The target was a methyltransferase, or possibly a single domain of one. Its binding site combined a loop near the N-terminus with the face of a helix and the residues around it.

Target sequence: MRIIGGRLKGIRFNAPESLPVRPTTDMAKEALFNILYNTYDFENCNVLDLFCGTGNISIEFASRGIKQVTAVDKHSGCVYWVKSIIEKHKLQEIEVQKADVFKFLEQPQQAYQIIFADPPYNIPGIPLIPGLVMKNNLLTDNGLLIVEHPSLLKLNDQPGYTETRRYGNSSFSFFEKTH

The starting binder was a helical minibinder of 71 residues: GKLTEAEKKYYSEKINSLYDKFDELAKQGDISALKELEKEMMEVILQYFNNQEWYDYTKRLFDKTIKKLEQ

All structures and binding effects here were predicted from computer-generated interfaces, and none was measured.

The target's loop ran through N14, P16, E17 and S18. Its helix followed H75 and presented S76, G77, Y80, W81, K83, S84, E87 and K88, with K98 on a nearby strand. The binder met this surface with its first and third helices and the loop before the third. Each design was built on the best one so far, called the baseline, and compared with it.

K to F at position 2 yielded a binder predicted to grip the target about as firmly as the baseline did. In the binder's N-terminal loop, K2 had made no consistent contact, and the new ring only grazed target E17. The mutation was not kept.

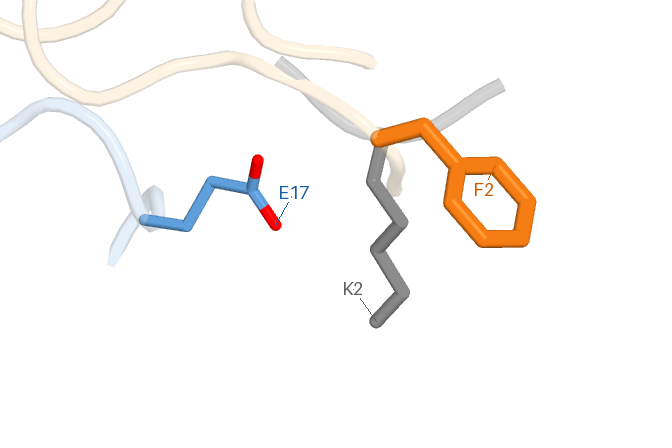
K to F at position 2 near target E17, with the old side chain in gray, the new one in orange and target residues in blue. Only one of the repeated predictions is pictured each time, with dashes for its possible hydrogen bonds; the text follows the consensus of the predictions, so the two can differ.

Introducing K to S at position 8 gave an improvement in predicted binding. On the first helix, K8 had lain against target E17 and S18, whereas serine just brushed S18. Binder F22 also lost its contact with target Y80. These losses did not explain the gain, though a long, flexible lysine may have been costly to accommodate beside the loop. This design became the baseline.

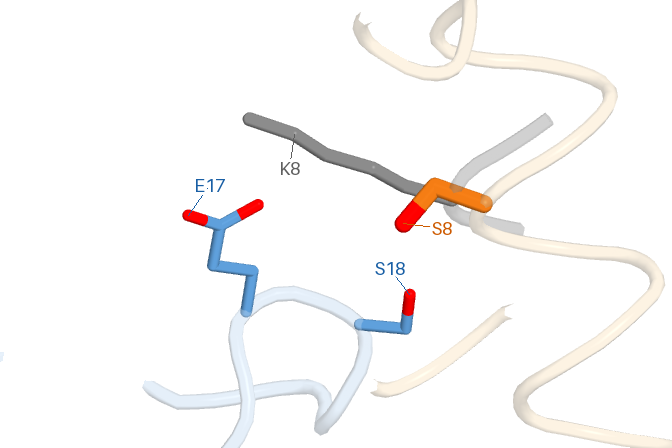
K to S at position 8, with target E17 and S18.

When Y to F at position 19 was applied, modelled binding strengthened greatly. Both rings sat against target S76, G77 and Y80 from the first helix. The tyrosine hydroxyl had shown no hydrogen bond to the target, so removing it probably avoided burying an unsatisfied polar group. Binder F22 also returned to Y80, and binder F49 gained packing and a backbone hydrogen bond with target E17. The mutation was carried forward.

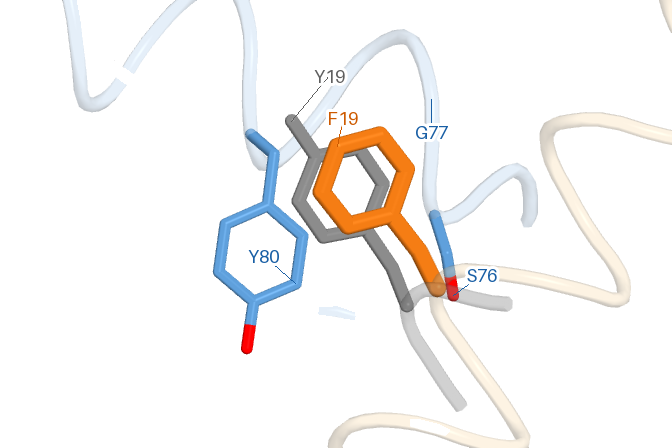
Y to F at position 19, with target S76, G77 and Y80.

For D to N at position 20, F to E at position 22 and N to I at position 50 together, the direction of predicted binding was sharply downward. In the baseline, binder D20 had a hydrogen bond to target S76 and a salt bridge to K98, binder F22 rested on target Y80, and binder N50 skimmed target E17. The mutant could not be placed reliably, so its contacts were unknown and no single mutation could be blamed. All three were dropped.

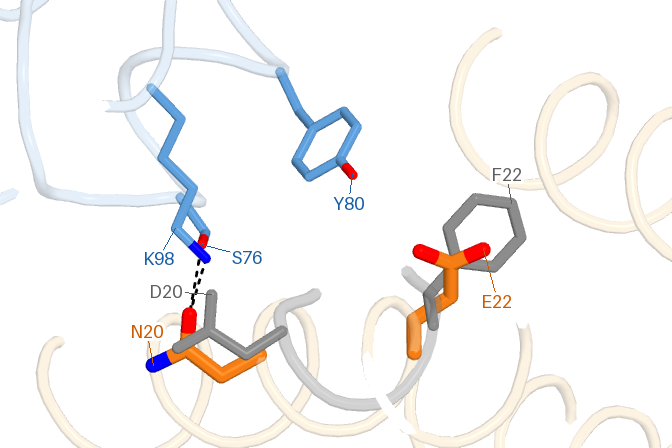
D to N at position 20 and F to E at position 22, with target S76, Y80 and K98.

The binder was next modified by W to F at position 54, and its computed affinity rose. From the third helix, tryptophan had reached target P16, L19, G77 and W81, while phenylalanine retained P16 and W81. Binder S8 left target S18, but the loop before the third helix gained hydrogen bonds, from the Y48 backbone to target S18 and from N50 to target E17. The smaller ring may have let that loop settle while still filling the hydrophobic patch. The baseline now included F54.

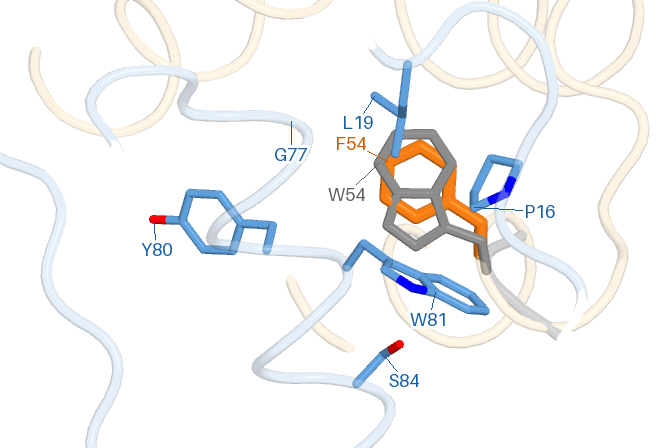
W to F at position 54, with target P16, L19, G77, Y80, W81 and S84.

Incorporating F to P at position 49 was predicted to reduce affinity severely. In the binder's loop, F49 had covered target P16 through L19 and formed a backbone-to-backbone hydrogen bond with E17. Proline made no lasting contact, and hydrogen bonds from the first helix rearranged around target H75. Lacking both an aromatic ring and a backbone NH, proline was probably a poor partner for the target's loop. F49 stayed.

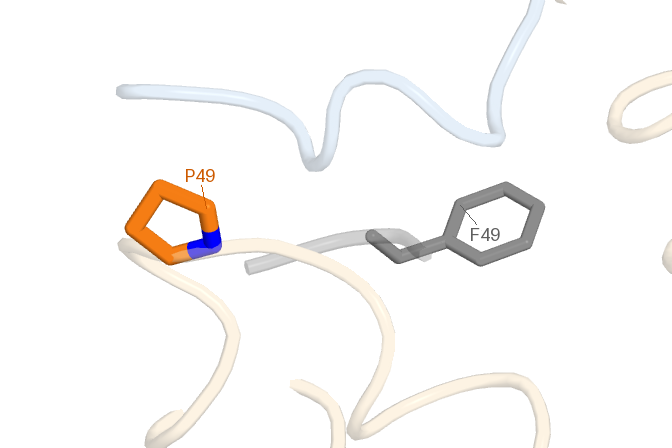
F to P at position 49, with the old binder laid onto the new pose and no target residue close enough to be drawn.

F to E at position 22, on its own, produced a binder expected to hold the target far less firmly than the baseline did. Glutamate scarcely reached target Y80, against which phenylalanine had packed. Binder D23 lost its hold on Y80 too, and binder D20 lost its hydrogen bond to target S76, although binder Y57 gained contact with Y80. Replacing a hydrophobic ring with a charge seemed to unsettle this whole stretch of the first helix. The mutation was rejected.

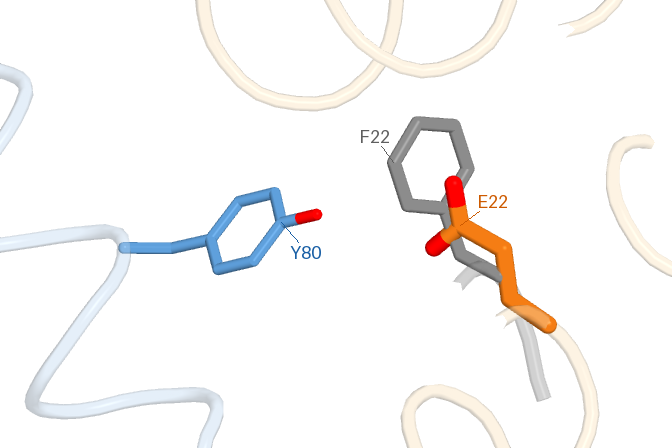
F to E at position 22, with target Y80.

With Q to K at position 47, Y to D at position 48 and N to H at position 51 came a decline in predicted binding. Position 47, on the second helix, stayed clear of the target. D48 hydrogen-bonded to target S18, as the backbone of Y48 had done. H51 preserved the asparagine's contacts with target N14 and P16 but not W81. Binder F49 and N50 lost bonds to target E17, which may have outweighed new packing by F54. The responsible mutation could not be singled out, and the baseline stood.

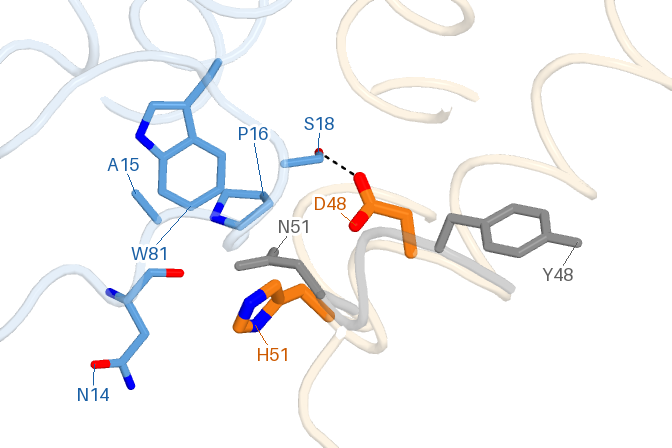
N to H at position 51 and Y to D at position 48, with target N14, A15, P16, S18 and W81.

When S to H at position 8 was applied, modelled binding persisted essentially unchanged. Histidine packed against target S18 and hydrogen-bonded to it, where serine had been only marginally in touch. Taken with the lysine result, this suggested that more contact at this position did not in itself help. Serine was retained.

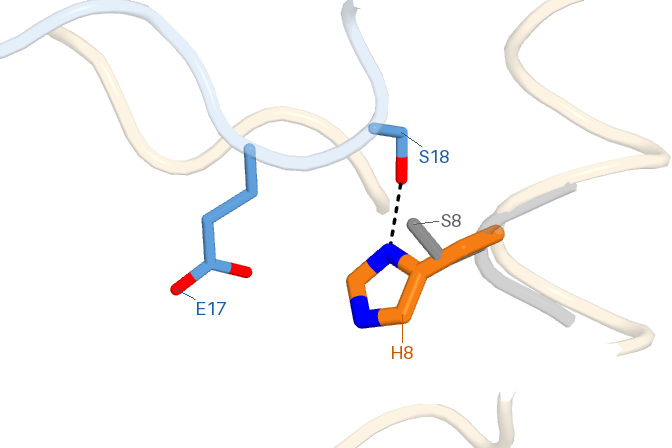
S to H at position 8, with target E17 and S18.

Predicted binding moved downward with S to W at position 12. On the first helix, serine had hydrogen-bonded to target H75 and the backbone of S18. Tryptophan instead bonded to the backbone of target P16 and pressed against P16, T54, G77, C78 and W81. The binder shifted, and its Y48 and F49 lost their backbone hydrogen bonds to the target's loop. The large ring apparently made room for itself at the expense of the existing fit, and it was not adopted.

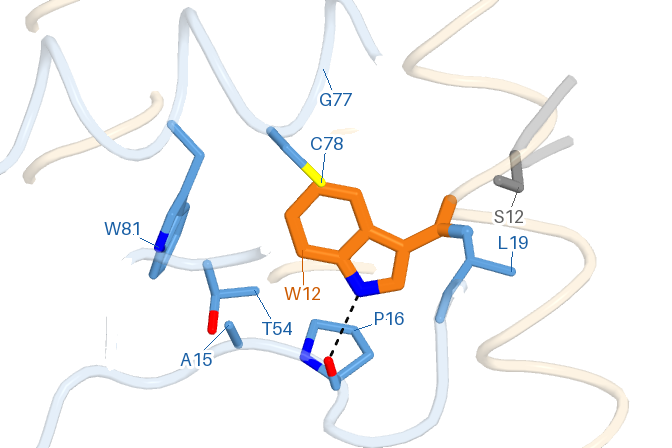
S to W at position 12, with target A15, P16, L19, T54, G77, C78 and W81.

Through F to Y at position 49, the binder's computed affinity fell steeply. Tyrosine still lay against target P16, S18 and L19, but both the packing and the backbone hydrogen bond with E17 disappeared. Binder E53 also lost target W81, while binder F54 gained Y80. The added hydroxyl may have nudged the loop out of position. Since proline had also lost E17, that contact looked important, and phenylalanine remained.

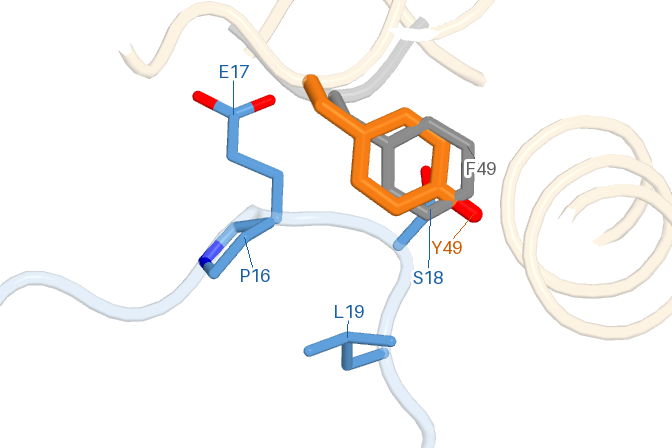
F to Y at position 49, with target P16, E17, S18 and L19.

Incorporating Y to I at position 11, N to D at position 16 and Y to D at position 48 was predicted to boost affinity. I11 packed against target S18, which tyrosine had only brushed. D16 kept the asparagine's contacts with target H75 and the S76 backbone, and added hydrogen bonds to H75 and the G77 backbone. D48 lay against target P16 and S18 and hydrogen-bonded to S18 and the backbone of E17 and S18. Binder L3 also joined this loop, while binder S12 gave up its bonds to H75. The design became the baseline, although this comparison could not divide the credit. D48 had also appeared in a set with weaker predicted binding, so its effect may have depended on its neighbours.

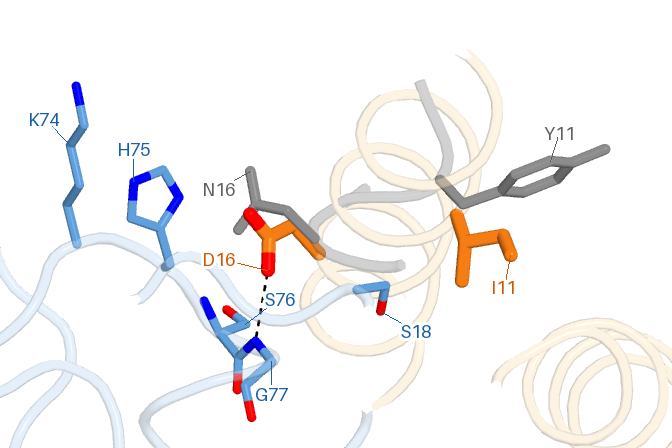
N to D at position 16 and Y to I at position 11, with target S18, K74, H75, S76 and G77.

Reverting D to N at position 16 yielded a binder predicted to grip less firmly than the new baseline. Asparagine still touched target H75 and bonded to the G77 backbone, but it lost the hydrogen bond to H75 and reached S76 only through its own backbone. This isolated a benefit of aspartate. Exposed backbone NH groups at the start of a helix favor a negatively charged acceptor, which plausibly explained the preference here. D16 was kept.

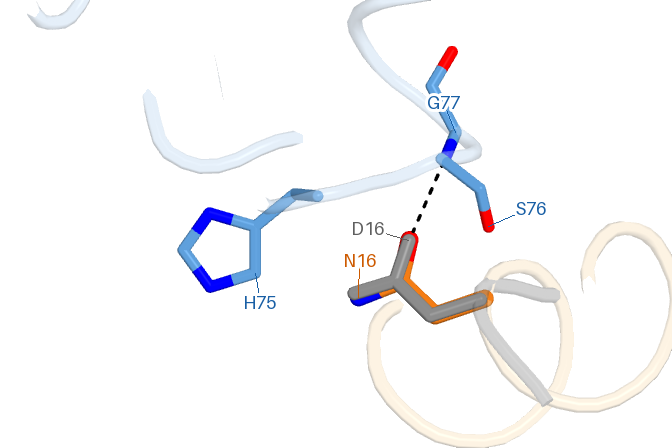
D to N at position 16, with target H75, S76 and G77.

Introducing G to S at position 1, D to N at position 16 and D to E at position 23 gave a large decline in predicted binding. S1 lost the glycine's faint contact with target E17, and N16 lacked the hydrogen bonds to target H75 and G77. E23 preserved the aspartate's contacts with target Y80 and added a salt bridge to K98, while binder L3 lost part of its hold on the target's loop. The reversion at 16 probably contributed, given its effect alone, but the roles of the other two were unresolved. None was carried forward.

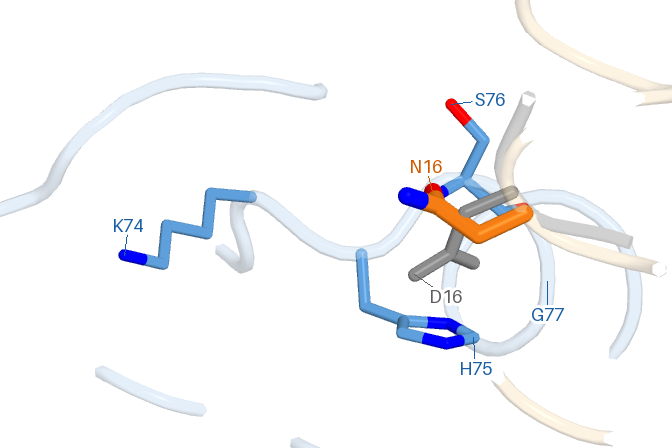
D to N at position 16, with target K74, H75, S76 and G77.

When D to H at position 48 was applied, modelled binding weakened. The aspartate's network with target P16, E17 and S18 shrank to a backbone hydrogen bond with S18, much as tyrosine had made. Binder L3 also let go of the loop, and extra packing by F19 and F49 did not compensate. In this baseline, a compact carboxylate appeared to suit the loop's hydrogen-bond donors better than a ring did, so D48 stayed.

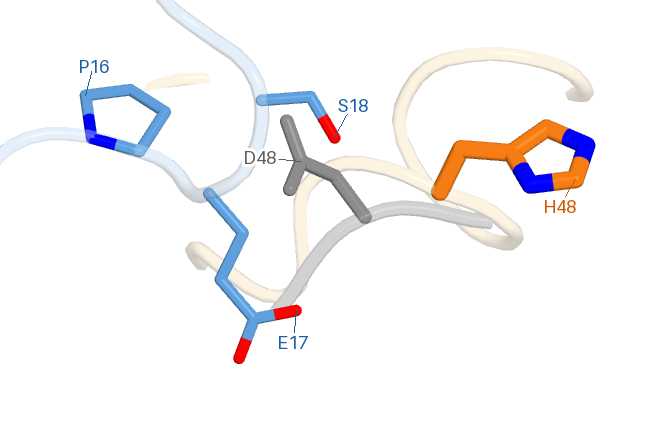
D to H at position 48, with target P16, E17 and S18.

For K to E at position 2, D to Q at position 20 and R to T at position 60, predicted binding went sharply downward. Position 2 kept its backbone hydrogen bond to target E17. Q20 only grazed target S76 and K98, losing the aspartate's hydrogen bond and salt bridge. On the third helix, T60 could not replace the arginine's salt bridge to target E87. The lost charge pairs were a likely cause, though neither was tested alone. The baseline was unchanged.

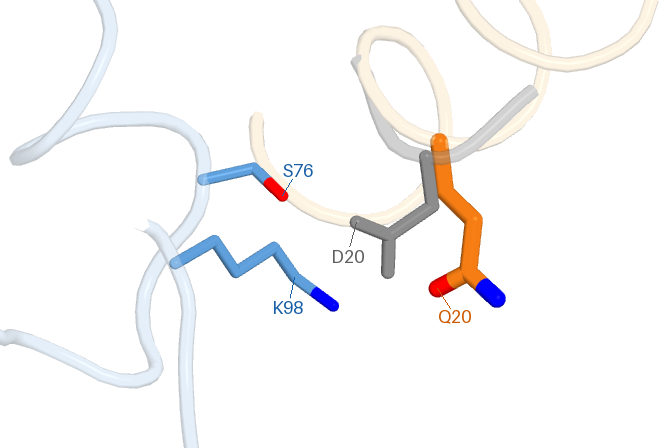
D to Q at position 20, with target S76 and K98.

With F to V at position 54, computed affinity fell. Phenylalanine had spanned target P16, Y80 and W81 in this baseline, but valine reached only W81. Binder F22 lost Y80 and binder D48 lost P16, although F49 picked up target P16 and L19. Valine was probably too small for the space and tryptophan somewhat too bulky, so phenylalanine was retained.

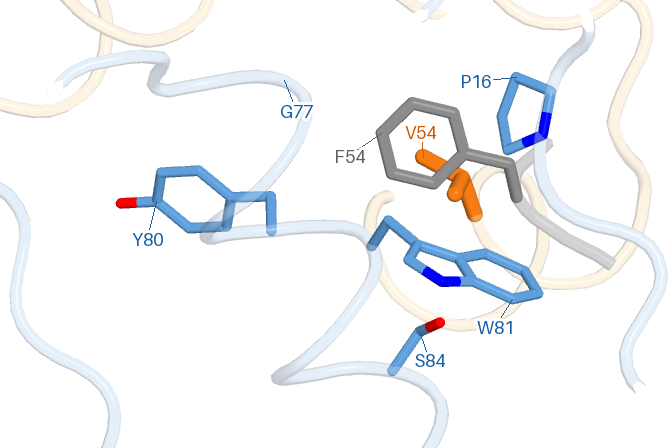
F to V at position 54, with target P16, G77, Y80, W81 and S84.

Incorporating D to W at position 16 was expected to reduce affinity greatly. Tryptophan leaned against target P20 and H75 but made none of the aspartate's hydrogen bonds to H75, S76 and G77. Binder L3 also detached from the target's loop. As with asparagine, the result pointed to a need for a small charged acceptor, which added bulk could not replace. The mutation was discarded.

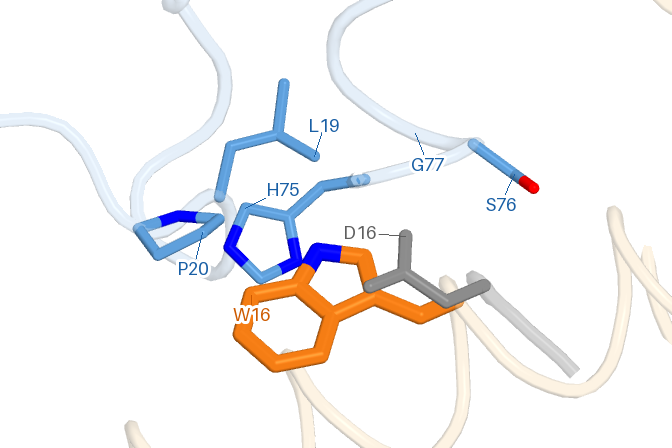
D to W at position 16, with target L19, P20, H75, S76 and G77.

The best design overall carried K to S at position 8, Y to I at 11, N to D at 16, Y to F at 19, Y to D at 48 and W to F at 54. Its interface was modelled with confidence, and its predicted binding was far stronger than that of the starting binder.

Final sequence: GKLTEAESKYISEKIDSLFDKFDELAKQGDISALKELEKEMMEVILQDFNNQEFYDYTKRLFDKTIKKLEQ

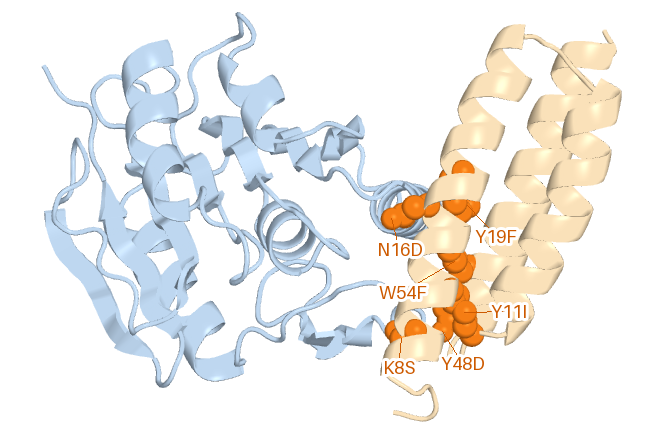
The final complex, with the target in pale blue, the binder in pale orange and the side chains that differ from the start as orange spheres.

Taken together, the predictions favored phenylalanine at binder positions 19, 22 and 54, around target Y80, W81 and P16, and at 49 against target E17. They favored aspartate at binder position 16 for the start of the target's helix and, in the final context, at 48 for the target's loop. Binder D20 and R60, paired with target K98 and E87, looked worth preserving, though that evidence came only from combined mutations. Position 8 accepted serine or histidine, and the mutation tested alone at position 2 made little difference. The predictions argued against a ring hydroxyl at 19 or 49, proline at 49, glutamate at 22, tryptophan at 12 or 16, and a side chain much larger or smaller than phenylalanine at 54.